Side-chain swaps in a minibinder against YerC/YecD

The target, a bacterial TrpR-like protein of the YerC/YecD family: MKKPSTKEVDDLYNAILTLNSLDECRRFFRDLLTEYEIKEFVERWKAAQMLADGIPYTQIEAETGLSTRTIARVGRWLKKGKGGYSMMLKRTTK

The starting binder, 94 residues long: SPEAERALRRAMRALIPVADDYLRTRGTPALVARAVEAMDRHLLPVMRRYDGDEEVMDVAYDVLGPILAFEEDDGEDVAILRGMRAFIEEKLAQ

Computed backbone of the complex, before any changes:
Amino acid sequence: MKKPSTKEVDDLYNAILTLNSLDECRRFFRDLLTEYEIKEFVERWKAAQMLADGIPYTQIEAETGLSTRTIARVGRWLKKGKGGYSMMLKRTTK
Amino acid sequence: SPEAERALRRAMRALIPVADDYLRTRGTPALVARAVEAMDRHLLPVMRRYDGDEEVMDVAYDVLGPILAFEEDDGEDVAILRGMRAFIEEKLAQ
Repeated sequence: MKKPSTKEVDDLYNAILTLNSLDECRRFFRDLLTEYEIKEFVERWKAAQMLADGIPYTQIEAETGLSTRTIARVGRWLKKGKGGYSMMLKRTTK
Repeated sequence: SPEAERALRRAMRALIPVADDYLRTRGTPALVARAVEAMDRHLLPVMRRYDGDEEVMDVAYDVLGPILAFEEDDGEDVAILRGMRAFIEEKLAQ
């Protein structure tokens, strides 16, 4: 399967950067993503928050329904990724 | 903890034969699936059980990363698994 080019990916990112309100985010992502995909993103974001708070994998599984593999992937990106989760957690917490 | 470290070392030893088989056979979709299955069987249970041990989890995330980065478009499956195997051997020697 062919990956989108950097230009194609950045084009989407630049569109996202123009969102100015919760209502605009809700509308754009509702059109772009299925309900299942939105649920998956929400659960991954919740898992990142819970991992950063030191919450055990078993509790995260129970609260999100995510598999151990998915939680581990989120954890790996939180700890060893590009800093995206950490950056957004700093902006949105406390 | 010594218990968590021993469990992680057992998991890492179990991954080496899978990486060796993949490298020996030049990789096939079935062998990629075996690497993921070995991760699920051996590494993830340790991460789930001992997720409070920061030193163990740091190493576990470094072992996990290459397996999760099976991105077929890079054509780097051999390099990724070779790197994982070398990293595991280095850690087991410590």

The site was largely helical and rich in positive charge, with target Arg69, Arg73, Arg76, Lys79 and Lys80 surrounding the small Ala72 and Gly75. Beside them lay a patch formed by Pro56, Tyr57, Thr58, Glu61 and Thr68, while Met1 and Lys3 contributed from the target's N-terminal loop. The binder faced this surface with its second and third helices and the loop between them.

All structures and binding effects described here were computed, not measured. Every swap was made in the binder, and each variant was built on the best design so far, initially the starting sequence.

1. With L44R and L68Y, the binder was predicted to rank far below the starting design. Leu44, in helix 2, had rested against target Thr68 and Arg69, and Leu68, in helix 3, against target Arg73. The variant could not be placed reliably on the target, so its contacts were unknown. Arginine beside Arg69 could have caused charge repulsion, though the tyrosine may also have contributed.

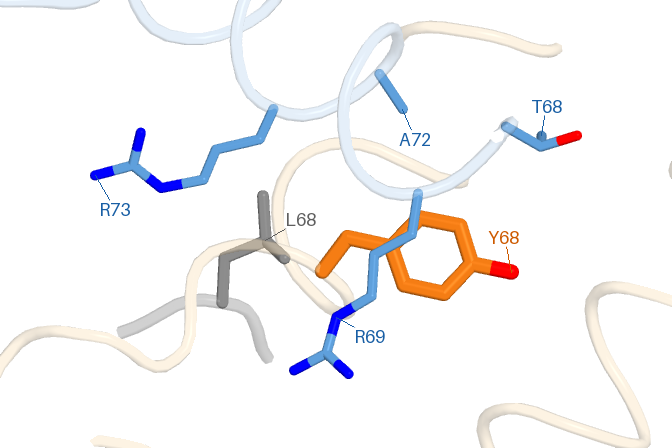
L68Y near target Thr68, Arg69, Ala72 and Arg73, with the old side chain gray, the new one orange and target residues blue. Each close-up shows one of several predicted models, with close polar atoms joined by dashes; the text follows the consensus of the predictions, so the two can differ.

2. With Y61E and L68W applied, modelled binding was greatly reduced. Binder Tyr61, in helix 3, had hydrogen-bonded to target Tyr57 and lain across Ala72, Gly75, Arg76, Lys79 and Lys80. No dependable complex emerged. Glutamate might seem suited to such basic neighbors, but it offers little of a ring's broad packing surface. The bulky tryptophan at 68 was a second suspect.

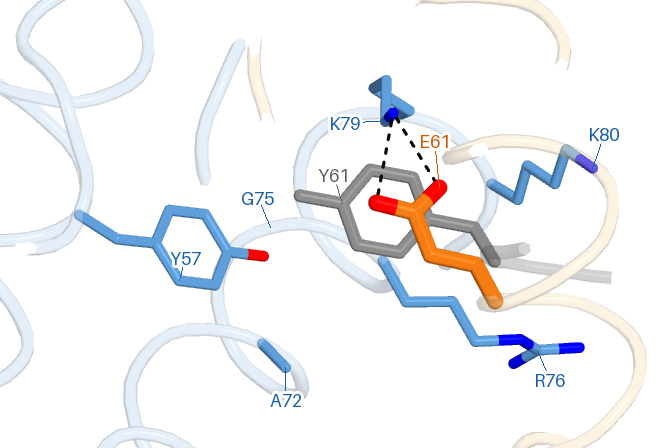
Y61E with target Tyr57, Ala72, Gly75, Arg76, Lys79 and Lys80.

3. For the binder carrying L44A and D51Y, predicted association was strongly disfavored relative to the best design so far. Asp51, in the loop after helix 2, had touched target Tyr57 and hydrogen-bonded to its backbone. The new binding arrangement was uncertain. Tyrosine probably could not reproduce that short-range bond, and alanine removed most of Leu44's greasy surface, so either loss could have mattered.

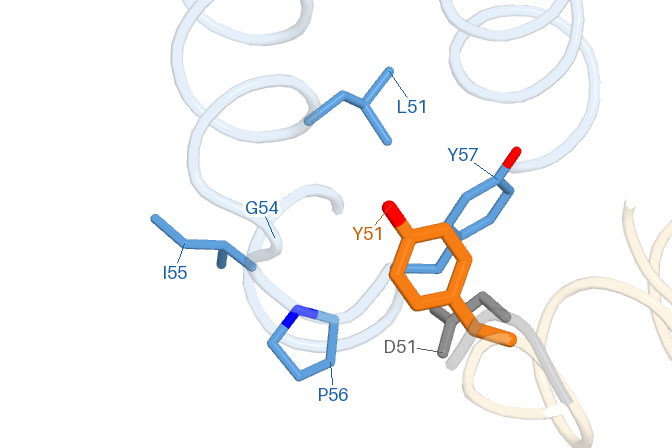
D51Y with target Leu51, Gly54, Ile55, Pro56 and Tyr57.

4. With L64I and L68F, both in helix 3, the predicted rank was about level with the best design so far. Leu64 had touched target Ala72, whereas Ile64 met Arg76. Phe68 kept the contact with Arg73 and also reached Arg69 and Ala72. An aromatic ring could evidently fit at 68, but the broader contact brought the pair no net gain, and neither swap was kept.

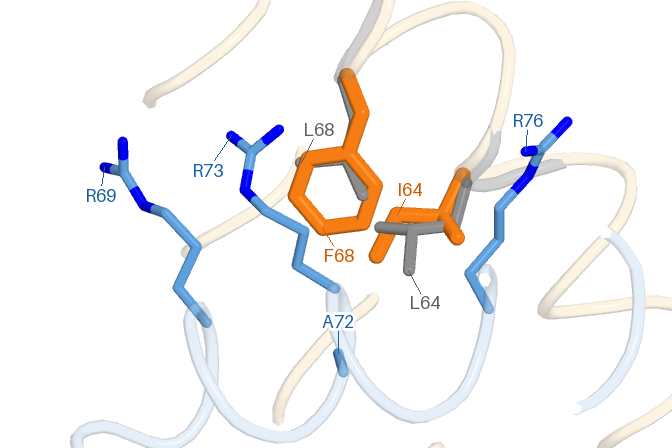
L68F and L64I with target Arg69, Ala72, Arg73 and Arg76.

5. With D51P and L64A applied, expected binding fell sharply, and the model settled on no trustworthy placement. Proline lacks the side-chain oxygens with which Asp51 could bond to the target backbone, and it constrains the loop. Alanine at 64 may also have left a gap over target Ala72.

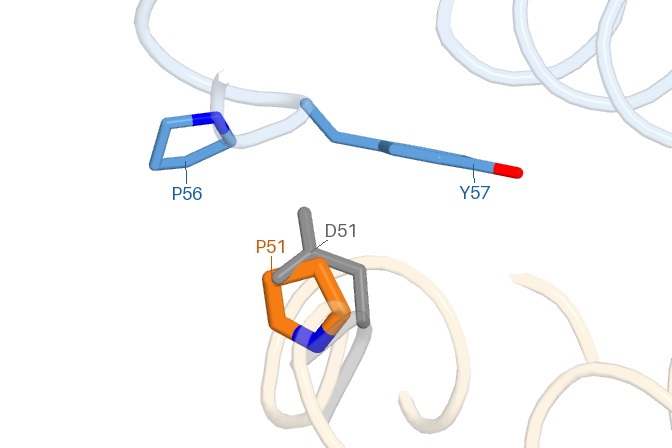
D51P near target Pro56 and Tyr57, with the variant laid onto the earlier design's pose.

6. For the binder carrying V36L and M57Q, modelled association was disfavored relative to the best design so far. In helix 2, Leu36 settled against target Arg69, which valine had only grazed. In helix 3, Gln57 hardly reached target Tyr57, where methionine had nestled. Binder Arg48 also lost touch with Thr58, and Tyr61 lost its hydrogen bond and its contact with Ala72. Methionine's nonpolar surface may have helped seat this whole region.

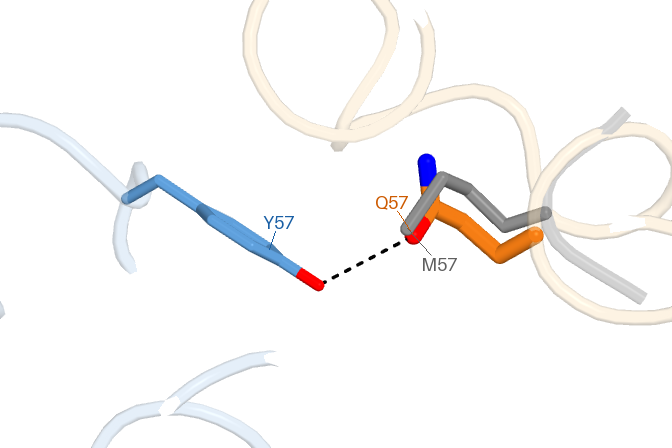
M57Q beside target Tyr57.

7. With R48S and Y61E, the binder was predicted to rank far below the best design so far. Arg48, in helix 2, had lain along target Thr58, Glu61 and Thr68 and formed a salt bridge with Glu61. Serine has neither that reach nor that charge. No credible complex was found, but Y61E had accompanied a similar result in variant 2, so the cost of losing Arg48 remained unclear.

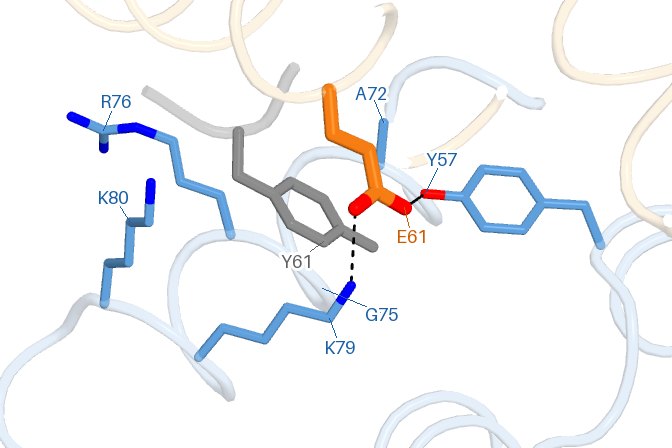
Y61E among target Tyr57, Ala72, Gly75, Arg76, Lys79 and Lys80.

8. With R48K and D51L applied, computed binding was much reduced, and the binder's position was unresolved. Lysine preserved the charge at 48 but lacked arginine's flat, multiply hydrogen-bonding tip. Leucine is close to aspartate in shape, yet its side chain cannot accept a hydrogen bond from the backbone of target Tyr57. Either difference could have been responsible.

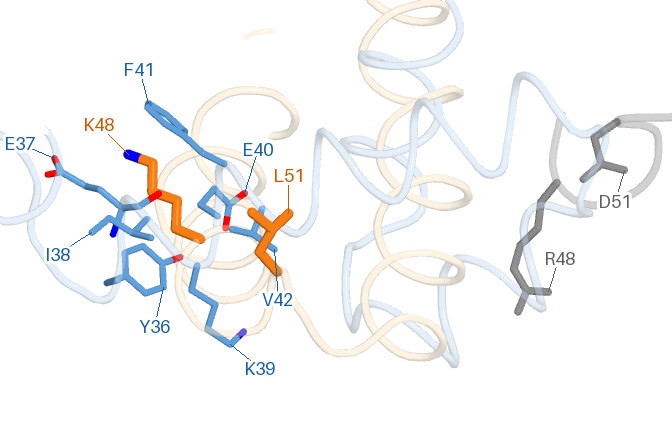
R48K and D51L, with the variant laid onto the earlier design's pose and target residues Tyr36 through Val42 drawn.

9. For the binder carrying L44V and M47I, both in helix 2, predicted association was less favorable than for the best design so far. Val44 still touched target Thr68 and Arg69, and Ile47 added Tyr57 to methionine's contact with Ala72. These contacts did not explain the decline. Both new side chains branch close to the backbone, which may have suited the helix or the local fit less well.

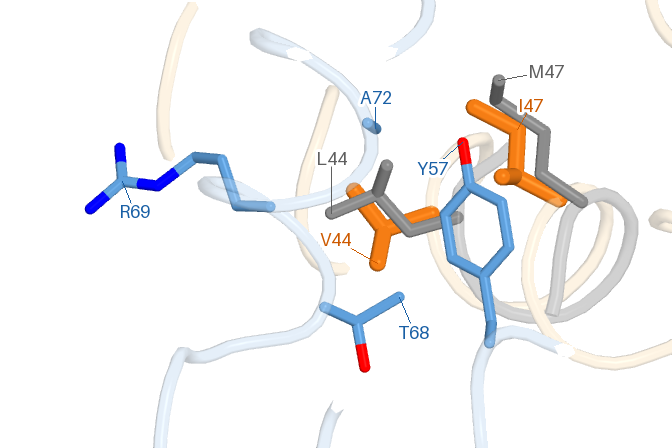
L44V and M47I with target Tyr57, Thr68, Arg69 and Ala72.

10. With D51E and M57F, the binder's computed rank was far below the best design so far. Both original residues had contacted target Tyr57, and the variant had no well-defined bound position. Glutamate kept the charge, but its extra carbon may have misplaced the hydrogen-bonding group. The rigid phenylalanine may equally have fitted poorly where methionine could bend.

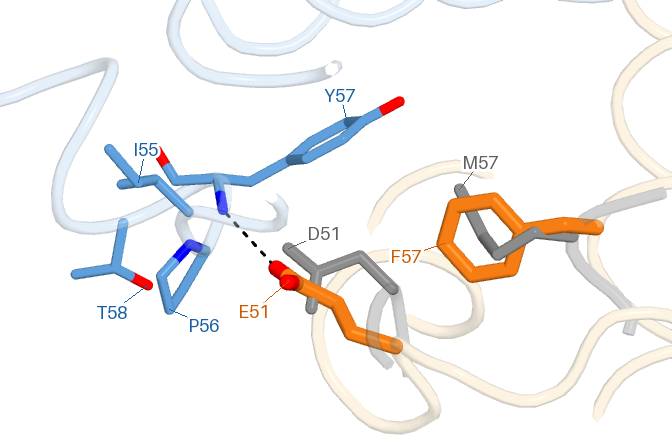
D51E and M57F with target Ile55, Pro56, Tyr57 and Thr58.

11. With G65S and D73E applied in helix 3, predicted binding was reduced. Ser65 gained a hydrogen bond to target Arg76, which glycine had only brushed. Glu73, however, made no lasting contact, whereas Asp73 had formed a salt bridge with target Lys3. The lost bridge or crowding at 65 may have outweighed the new bond.

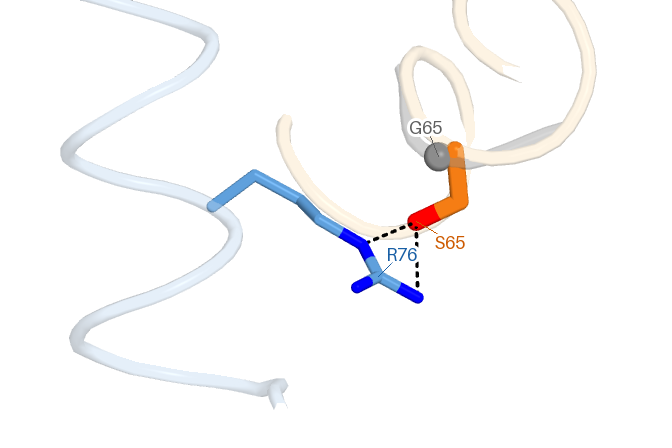
G65S beside target Arg76.

12. For the binder carrying P2A and D74E, modelled association was on par with the best design so far. Position 2, in helix 1, and position 74, in the loop after helix 3, made no persistent target contact before or after, consistent with the small effect. The starting design remained the best.

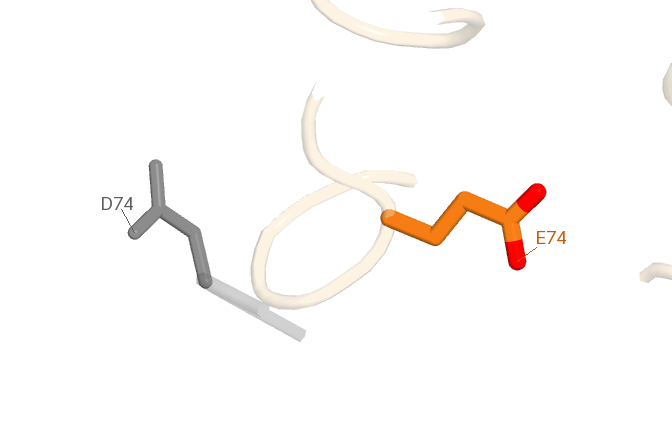
D74E, with the old binder laid onto the new pose and no target residue close enough to draw.

13. With D40Q and D51M, the binder was predicted to rank far below the best design so far, and it could not be positioned with confidence. Asp40, in helix 2, had formed a salt bridge with target Arg69, which neutral glutamine cannot do. Methionine was also a poor candidate for the backbone hydrogen bond. Five different replacements of Asp51 had now accompanied large losses, suggesting that it mattered, although each came with another swap.

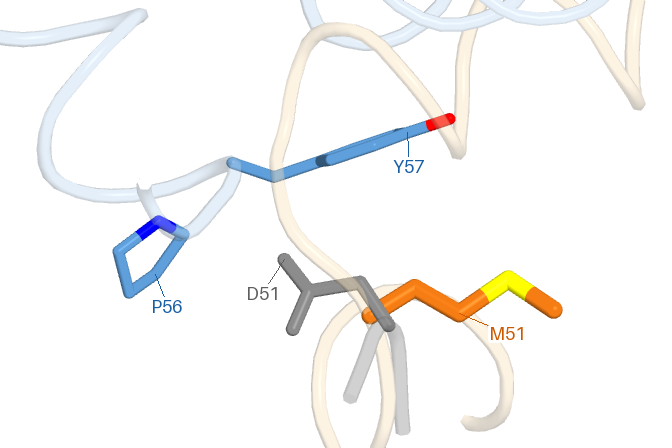
D51M near target Pro56 and Tyr57, with the variant laid onto the earlier design's pose.

14. With R26D and D40E applied, predicted binding was enhanced, and this became the best design so far. Glu40 kept the salt bridge with target Arg69, perhaps at a more comfortable reach. Loop position 26 had no stable target contact in either form, but trading arginine for aspartate made the binder more negative, which may have suited the basic site. Both swaps were carried forward, their separate contributions unknown.

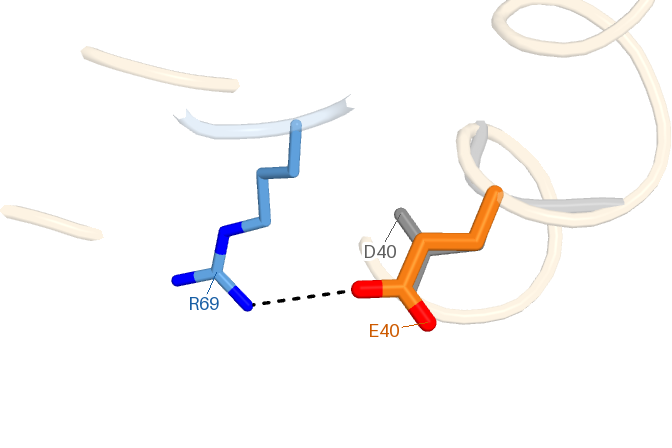
D40E beside target Arg69.

15. For the binder carrying V56A and A79E, computed association was favored over the best design so far, and both swaps were kept. Neither position 56, in helix 3, nor position 79, in helix 4, held a target contact before or after, so direct contacts did not explain the gain. Alanine's preference for helices or the added negative charge might have helped.

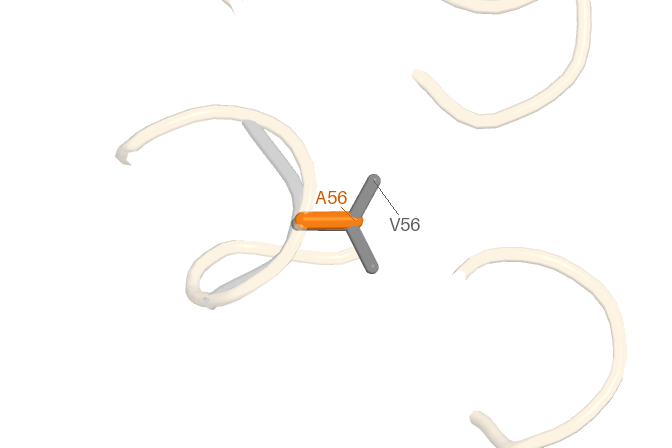
V56A, with no target residue close enough to draw.

16. With Y61F and D73S, the predicted rank was about the same as the best design so far, and neither swap was kept. Phe61 lost the hydrogen bond to target Tyr57 and the contact with Ala72, but still covered Gly75, Arg76, Lys79 and Lys80. Set beside the Y61E variants, this suggested that the ring mattered more than its hydroxyl. Asp73 by now only skimmed target Lys3, so little was lost when serine made no sustained contact.

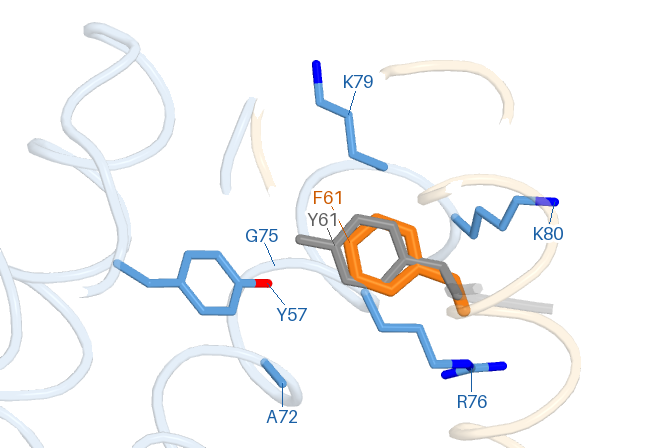
Y61F with target Tyr57, Ala72, Gly75, Arg76, Lys79 and Lys80.

17. With G65A and E71A applied in helix 3, modelled binding was greatly reduced. Ala65 lacked glycine's faint contact with target Arg76, and Ala71 gave up a salt bridge that Glu71 had been making with Arg69. The binder shifted, Glu40 lost its own bridge to Arg69, and Tyr61 and Asp62 no longer rested against Lys80. Glu71 may have helped hold the arrangement together, or even a methyl group at 65 may have forced the surfaces apart.

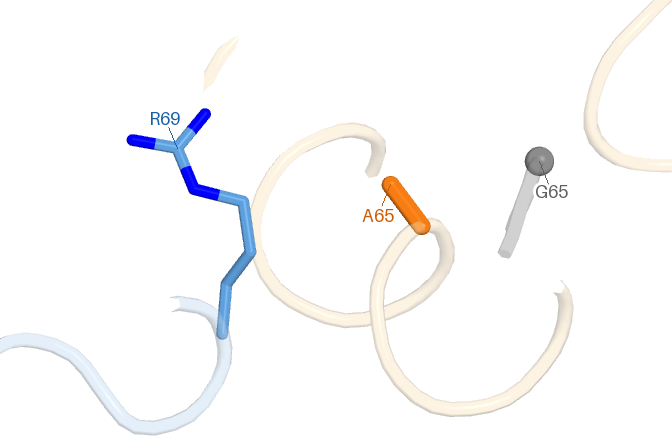
G65A, with the old binder laid onto the new pose and target Arg69 drawn.

The best design overall was variant 15, carrying R26D, D40E, V56A and A79E. It was predicted to bind far better than the start, with a confidently modelled interface.

Its sequence: SPEAERALRRAMRALIPVADDYLRTDGTPALVARAVEAMERHLLPVMRRYDGDEEAMDVAYDVLGPILAFEEDDGEDVEILRGMRAFIEEKLAQ

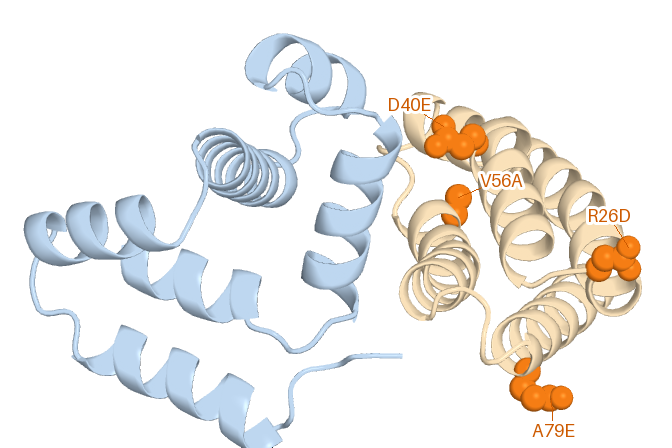
The final complex, with the target pale blue, the binder pale orange and side chains that differ from the start shown as orange spheres.

Since swaps always came in pairs, the preferences at individual positions remain inferences. The predictions favored a binder that met the target's basic residues with acids: Glu40 and Glu71 at Arg69, Glu72 at Arg73, and Asp58 and Asp62 at Lys80. Binder Arg48 supplied the opposite charge for target Glu61. Among these charges lay nonpolar contacts, with Met39 and Leu44 against Arg69, Met47 and Leu64 over Ala72, and Leu68 against Arg73. Position 61 appeared to need an aromatic ring, either tyrosine or phenylalanine, across the stretch from Gly75 to Lys80. Target Tyr57 was best served by the short Asp51 at its backbone and the flexible, nonpolar Met57 beside it.

The predictions argued against replacing Asp51, Arg48 or Met57, shortening or charging Leu44, putting glutamate at 61, enlarging Gly65, or removing the acids facing Arg69. Extra contacts alone did not ensure a better result. The favored variants preserved the existing interface and added negative charge away from it.